# Recognition of a Brevundimonas TIGR03067 domain by a helical minibinder

The target is a TIGR03067 domain-containing protein from Brevundimonas, and the chain studied may represent one domain of it.

Target sequence: MFASIIASVALALATPPNFQDASRDISAKHEQAPLAGRWTGVMGLGDTEHPINLWFDPDERAGRFQIIGLTSDRNPIQSVTRRGDIVTFTLPSNPVHEFRGTINGARLTGTVRIGGSSNRFSVQRVR

The site combines strands and loops. The target's strands present M43, L45, H50, F65, I67, N75, L91, H97 and I114, a largely nonpolar set. Its loops, including G69 to S72 and P92 to P95, offer backbone groups for hydrogen bonding as well as side chains for packing.

Starting binder sequence: MPPNYTRFDYDLIRQLPRLERRLAARAAAGADPDSPESRDLRRRIRKARSYLAILDRAAARQQ

Structure prediction before any mutation:
Amino acid sequence: MFASIIASVALALATPPNFQDASRDISAKHEQAPLAGRWTGVMGLGDTEHPINLWFDPDERAGRFQIIGLTSDRNPIQSVTRRGDIVTFTLPSNPVHEFRGTINGARLTGTVRIGGSSNRFSVQRVR
Amino acid sequence: MPPNYTRFDYDLIRQLPRLERRLAARAAAGADPDSPESRDLRRRIRKARSYLAILDRAAARQQ
């Protein structure tokens, strides 16, 4: 009967760096829900609904906006600001479009103000 | 040329006559006016006109 090899279990318990690495990975996932990339969905305007694309640049300070089927994909957005899960940005236009949304995982939803009107938008991350 | 247009305004304004020309060209080529492509063009034209009308009214109120 050889019980001396049970010391291998004790050595596995004496390796705490793996726990910190796993904990750090979980924390990074919570704080790394990126805004950057392509998002697609819809924007309301009065009683109509428009399919849209939205891109945020890698630095998350600028991007592009498109109404699918109506505009090119080269219309810049500006003043991109993120505070926690709240994202704000503008589309230069007449009148200006002022977006305010909440990012929740792969969804970004909120309002767009166009002149005096408030409308809804909802986009989802494209892979 | 309209003054103070942004790129977005210009894209939207210029797209409407392009869509209208495409629909007219399809009709001239004998395409079925009830085909999916012709219905889609008419829908996009209606949406573009509605969008522009709303923007024009909002801009007028701000001046």

This 63-residue minibinder meets the site with an N-terminal loop and two helices. All structures and effects on binding described here are computed predictions, not measurements. Each trial edits the parent sequence, meaning the best design so far, and is compared with it. Edits are carried forward only when the variant ranks higher.

## The helices around target L70

Trial 1 combines R44K and L55F, and the variant is predicted to bind far worse. In the parent sequence, R44 of helix 2 hydrogen-bonds to the backbone of target G69, while binder L55 rests against target P95. Lysine has less reach than arginine and phenylalanine needs more room than leucine, so either edit could disturb the fit. The variant cannot be placed reliably, which leaves the cause open.

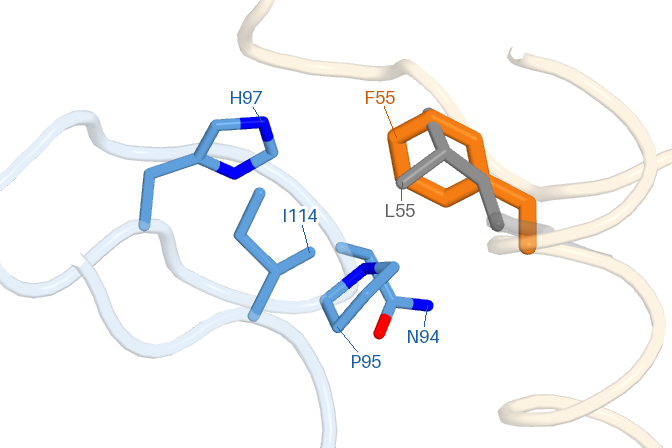
L55F beside target N94, P95, H97 and I114, with the old side chain in gray, the new one in orange and target residues in blue. Each close-up shows one of several predicted models, with close polar atoms joined by dashes; the text goes by what most predictions agree on, which may be fewer bonds.

In trial 2, L12A with K47R ranks lower. Alanine in helix 1 scarcely reaches target L70 and T71, which the leucine covers. In helix 2, R47 still lies against target H50 but lacks the lysine's hydrogen bond to the backbone of target E49. Binder F8 and R44 also lose hydrogen bonds, suggesting that both helices loosen.

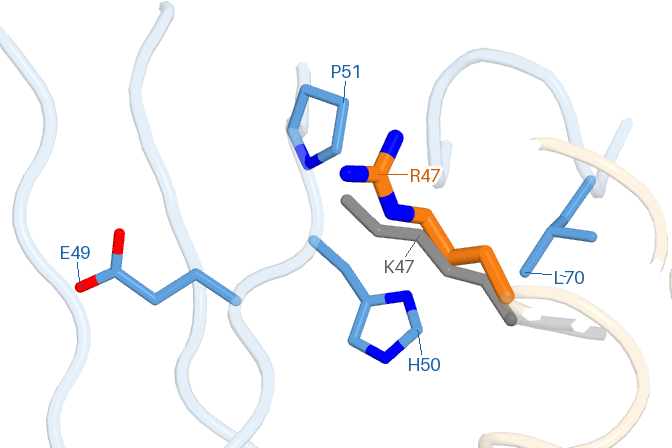
K47R with target E49, H50, P51 and L70.

Trial 3 makes L19T and S50K, with a strongly negative predicted effect. Both original residues are peripheral: binder L19 grazes target G69 and L70, and binder S50 grazes target T48. No dependable complex emerges for the variant, and such light contacts do not explain the loss.

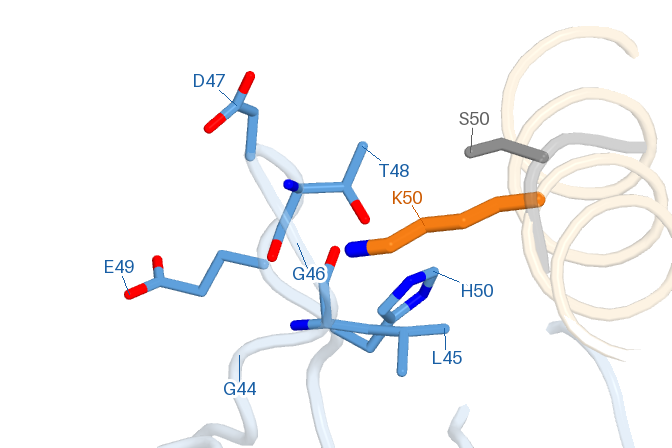
S50K, laid onto the pose of the parent sequence, beside target G44 to H50.

## Helix 1 and the loop before it

The edits of trial 4, R7V and Q15L, are together predicted to be highly deleterious. Valine removes a positive charge near target R74, but gives up most of the contact with target N75. Leucine keeps the glutamine's contact with target L70, yet its side chain cannot hydrogen-bond to the backbone of target G69. These losses plausibly outweigh any relief of charge repulsion.

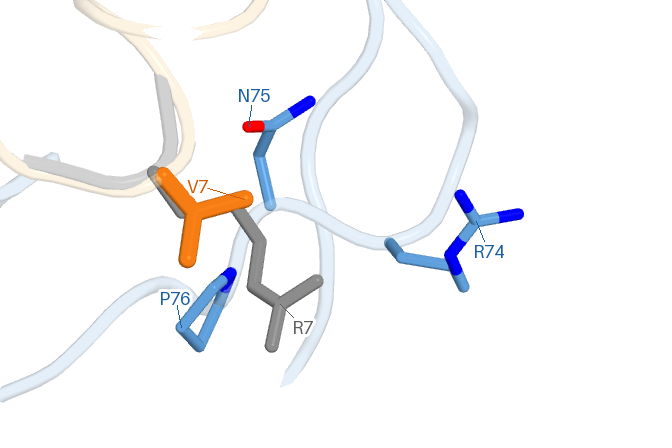
R7V near target R74, N75 and P76.

With D11Y and Q62N, trial 5 ranks far lower. Binder D11 hydrogen-bonds to target S72 and N75, whereas Q62, at the end of helix 2, only brushes target P95 and G115. A bulky ring in the aspartate's compact polar setting is the likelier problem, although the variant has no trustworthy pose to confirm it.

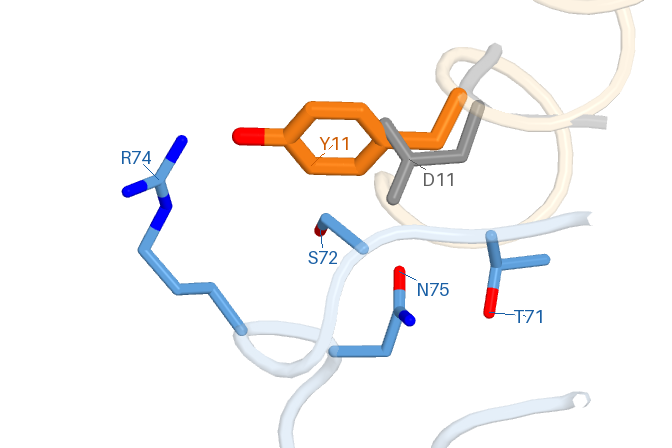
D11Y among target T71, S72, R74 and N75.

Trial 6 pairs F8Y with Q62I and is predicted to bind much worse. Binder F8 sits in a largely nonpolar pocket formed by target F65, I67, T71, N75, L91 and S93. An added hydroxyl may find neither room nor a partner there. This remains an inference, because position 62 also changes and the variant's placement is uncertain.

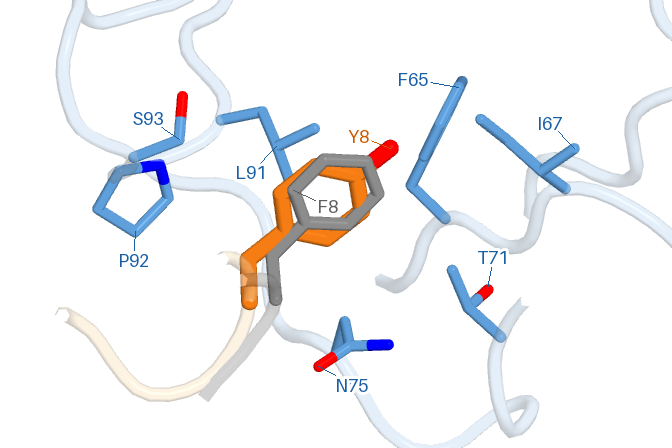
F8Y with target F65, I67, T71, N75 and L91.

For T6W and S50L in trial 7, the predicted effect is negative. Tryptophan in the binder's loop still touches target P92 and S93, but the threonine's hydrogen bond to the P92 backbone disappears. Binder L50, like the serine, hardly meets target T48, so the missing bond is the more visible explanation.

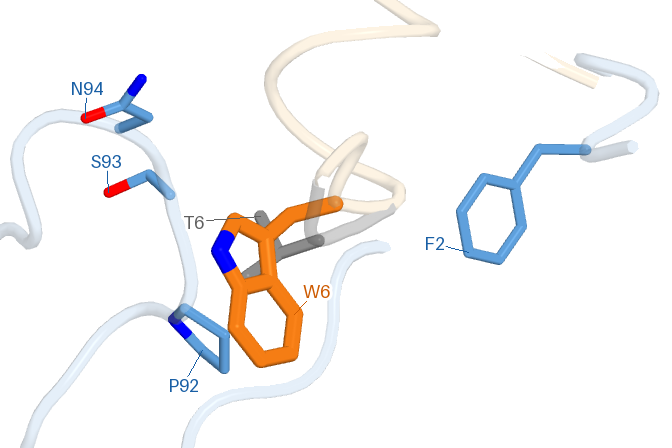
T6W beside target F2, P92, S93 and N94.

## Helix 2 near target L45 and I114

Trial 8 introduces I54T and A58F, and the variant is predicted to bind better. Threonine preserves the contact with target L45. Where alanine touches target P95, the phenylalanine reaches target L45, I114, S117 and N119, and its backbone hydrogen-bonds to that of target G116. New hydrogen bonds also join binder D9 to target N94 and binder R61 to target S117. The broader coverage by the ring probably helps, though the edits are not separated here. Both enter the parent sequence.

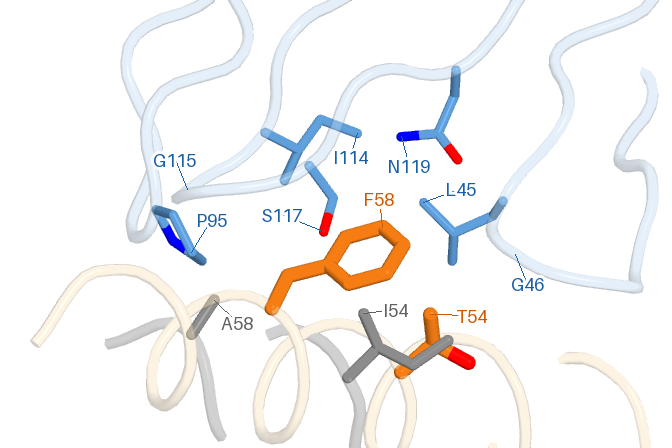
A58F and I54T with target L45, P95, I114, S117 and N119.

Trial 9, carrying L55I and F58A, ranks lower. Alanine retains only target I114 from the ring's set of partners, and the branched isoleucine sits loosely by target P95, where leucine makes firm contact. The result agrees with a benefit from bulk at position 58, but the change of shape at 55 may share the cost.

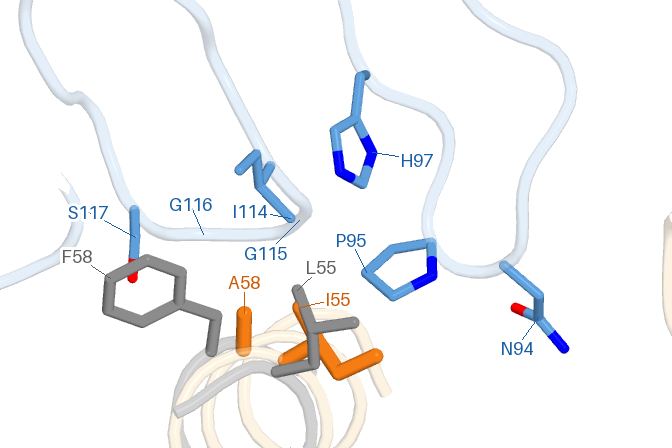
F58A and L55I near target N94, P95, I114 and S117.

## Across the two-helix face

Q15W and T54I, in trial 10, have a large negative predicted effect. Tryptophan lies against target L70 and T71 without the glutamine's bond to the backbone of target G69. Binder L12 loses target L70, and binder D9 loses a hydrogen bond to target N94. Since position 54 touches target L45 either way, crowding by the indole is a reasonable suspicion.

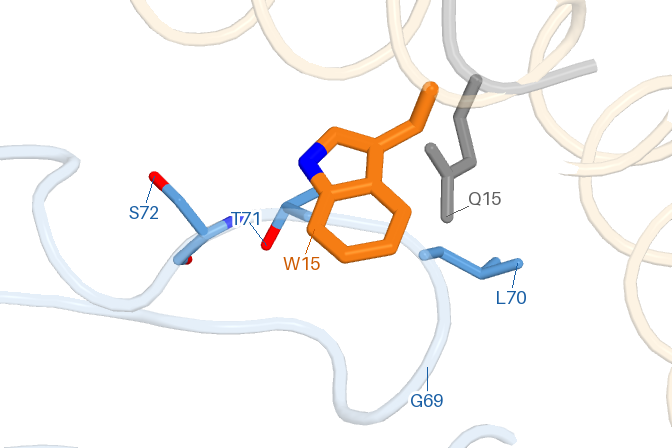
Q15W beside target G69, L70, T71 and S72.

Trial 11 joins L12A to R61Q and ranks far lower. In the parent sequence, L12 covers target L70 and R61 hydrogen-bonds to target S117. Shortening both side chains may weaken separate parts of the interface, but the variant yields no reliable arrangement to inspect. L12A has now accompanied two losses, each time with another edit.

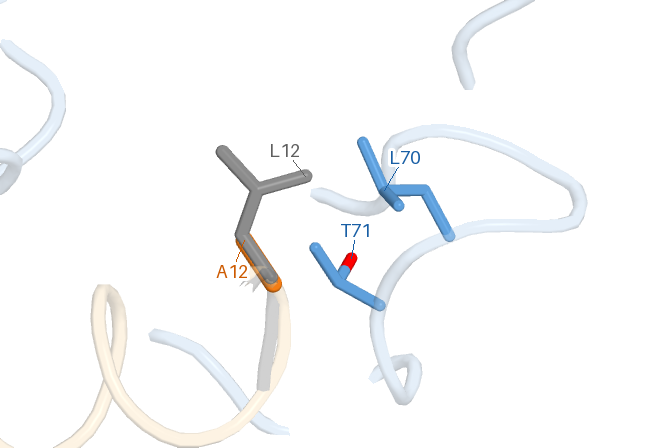
L12A next to target L70 and T71.

In trial 12, R44K plus Y51F is predicted to be deleterious. Phenylalanine keeps the tyrosine's contacts with target M43, L45, H50 and I67 and adds target L70, but has no hydroxyl to bond with target H97. Lysine fails to reproduce the arginine's bond to target G69, and binder K47 lets go of target E49 and H50. Ring packing apparently does not make up for the lost polar contacts.

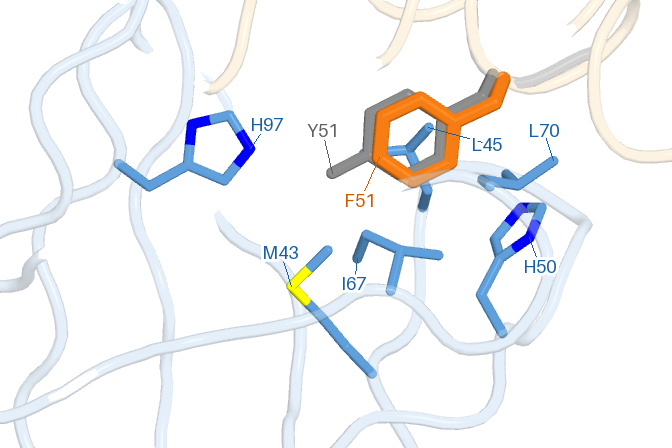
Y51F among target M43, L45, H50, I67, L70 and H97.

Trial 13 makes D9Q and T54I, a combination predicted to be neutral. Glutamine keeps the hydrogen bond to the backbone of target N94 while losing the one to its side chain. Isoleucine still meets target L45, and binder F8 and F58 exchange some partners. The parent sequence stays unchanged, and the tolerance of T54I here points further toward Q15W as the trouble in trial 10.

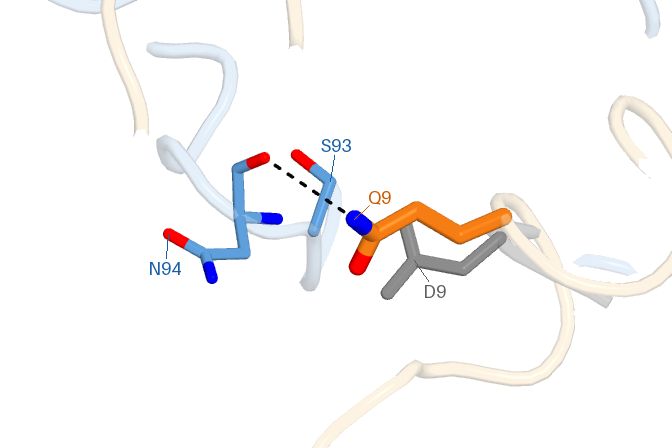
D9Q with target S93 and N94.

With R44H and A48W, the variant of trial 14 is predicted to bind far worse. Histidine may be too short to reach target G69 as arginine does. Tryptophan puts a large ring where alanine just skims target L70, and could hold helix 2 away. Neither idea can be checked, as the binding geometry is unresolved.

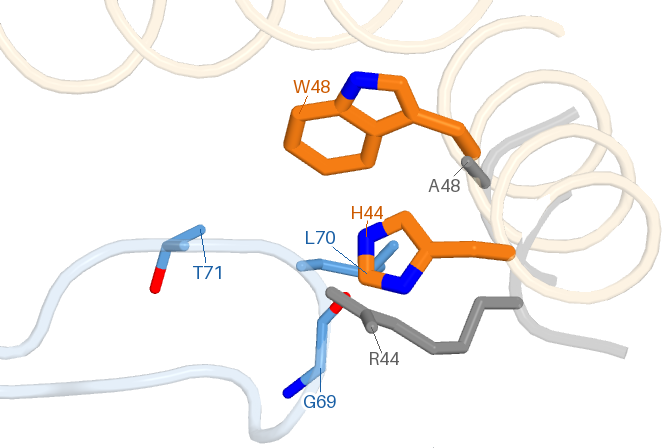
R44H and A48W beside target G69, L70 and T71.

Trial 15 combines T6S and Y51T, and the predicted effect is strongly negative. Serine retains a hydroxyl that could bond to target P92, but threonine can hardly replace a ring that spans target M43, L45, H50 and I67 and bonds to target H97. Chemistry therefore implicates position 51, though no convincing pose is available.

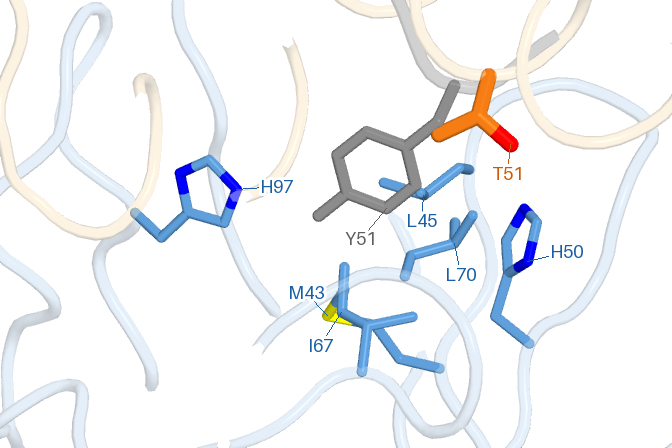
Y51T with target M43, L45, H50, I67 and H97.

D9Q and A48G together, in trial 16, are predicted to be beneficial. Glutamine again holds the backbone of target N94, and glycine, like alanine, makes only marginal contact with target L70. Binder L55 gains target H97 and binder F58 trades target L45 for P95, while binder F8 loses some contacts. Removing a methyl group may let helix 2 settle differently, but the contacts give no clear explanation. Both edits are carried forward.

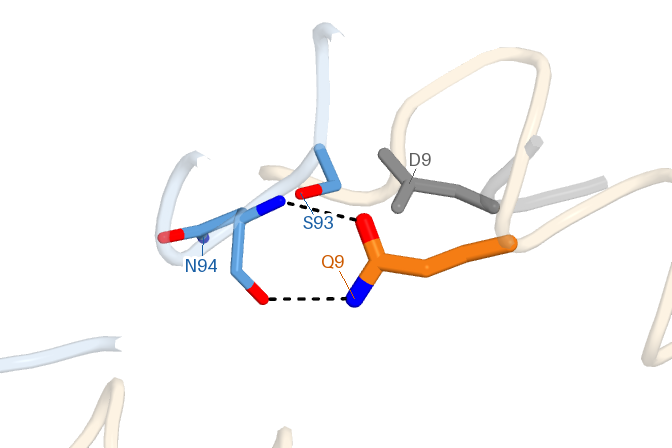
D9Q alongside target S93 and N94.

## The surfaces around target T48, H50 and S72

Trial 17 brings in P17R and S50H and ranks higher. Position 17 has no lasting contact with the target before or after, although replacing a proline could steady helix 1. The new binder histidine lightly touches target D47 and T48. Elsewhere, binder F8, Q15 and K47 gain contacts with target S93, T71 and L70, respectively, while binder D11 loses target T71. The predicted gain may thus be indirect, and both edits join the parent sequence.

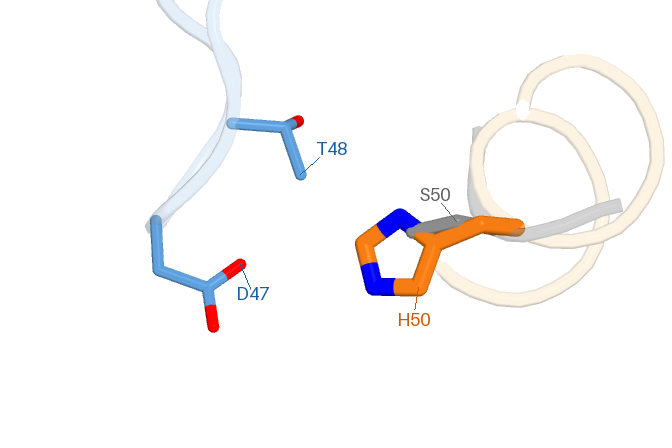
S50H near target D47 and T48.

Trial 18, with Y51I and A59L, is predicted to bind worse. Isoleucine still contacts target L45, H50 and I67, but misses target M43 and cannot hydrogen-bond to target H97. Binder L55 also loses that histidine. Position 59 keeps target N94 and P95 as partners, so removal of the tyrosine seems the more likely cause.

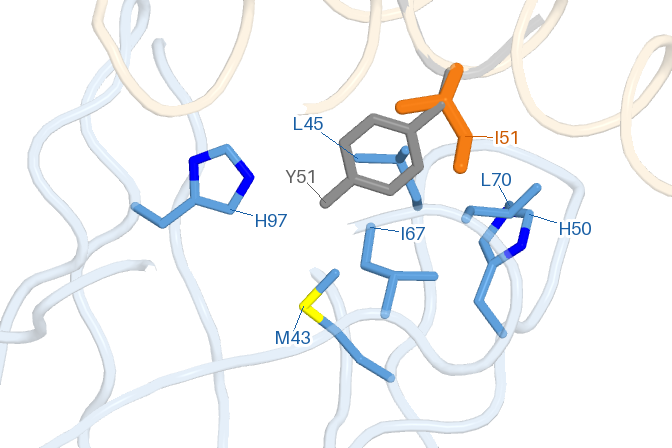
Y51I among target M43, L45, H50, I67 and H97.

In trial 19, D11H and K47V leave predicted binding about the same. Histidine preserves the aspartate's hydrogen bonds to target S72 and touches target T71, though it loses target N75. Valine largely withdraws from target H50 and L70, and helix 1 sheds some packing. Neither original charge appears essential in this combination, but the edits are not retained.

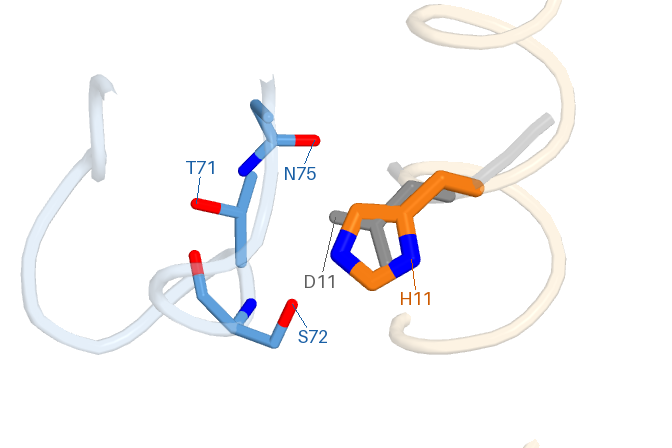
D11H beside target T71, S72 and N75.

## The interface as a whole

The best design is the variant from trial 17. It carries D9Q, P17R, A48G, S50H, I54T and A58F, has a confidently modelled interface, and is predicted to bind far better than the starting binder.

Final binder sequence: MPPNYTRFQYDLIRQLRRLERRLAARAAAGADPDSPESRDLRRRIRKGRHYLATLDRFAARQQ

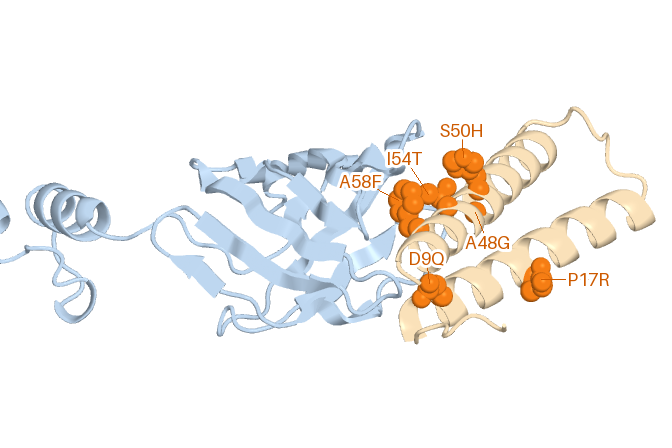
The final complex, with the target in pale blue, the binder in pale orange and side chains that differ from the start as orange spheres.

The predictions favor an interface built on aromatic binder residues. F8 occupies the pocket of target F65, I67 and L91. Y51 covers target M43, L45, H50 and I67 while bonding to target H97, and F58 lies against target P95, I114 and S117. Binder leucines 12 and 55 add nonpolar contact at target L70 and P95.

Around them, the predictions favor polar side chains that hydrogen-bond to the backbone of the target's loops: binder T6 to target P92, Q9 to target N94, D11 to target S72 and R44 to target G69. There appears to be latitude for aspartate or glutamine at binder position 9, aspartate or histidine at 11, and threonine or isoleucine at 54. Position 48 seems best kept small, and 15 as glutamine.

Because every edit comes paired with another, advice on single positions is inferred. With that limit, the predictions disfavor replacing binder Y51 or R44, trimming L12 or F58 to alanine, adding a hydroxyl to F8, and placing tyrosine at 11 or tryptophan at 6, 15 or 48, close against the target's loops.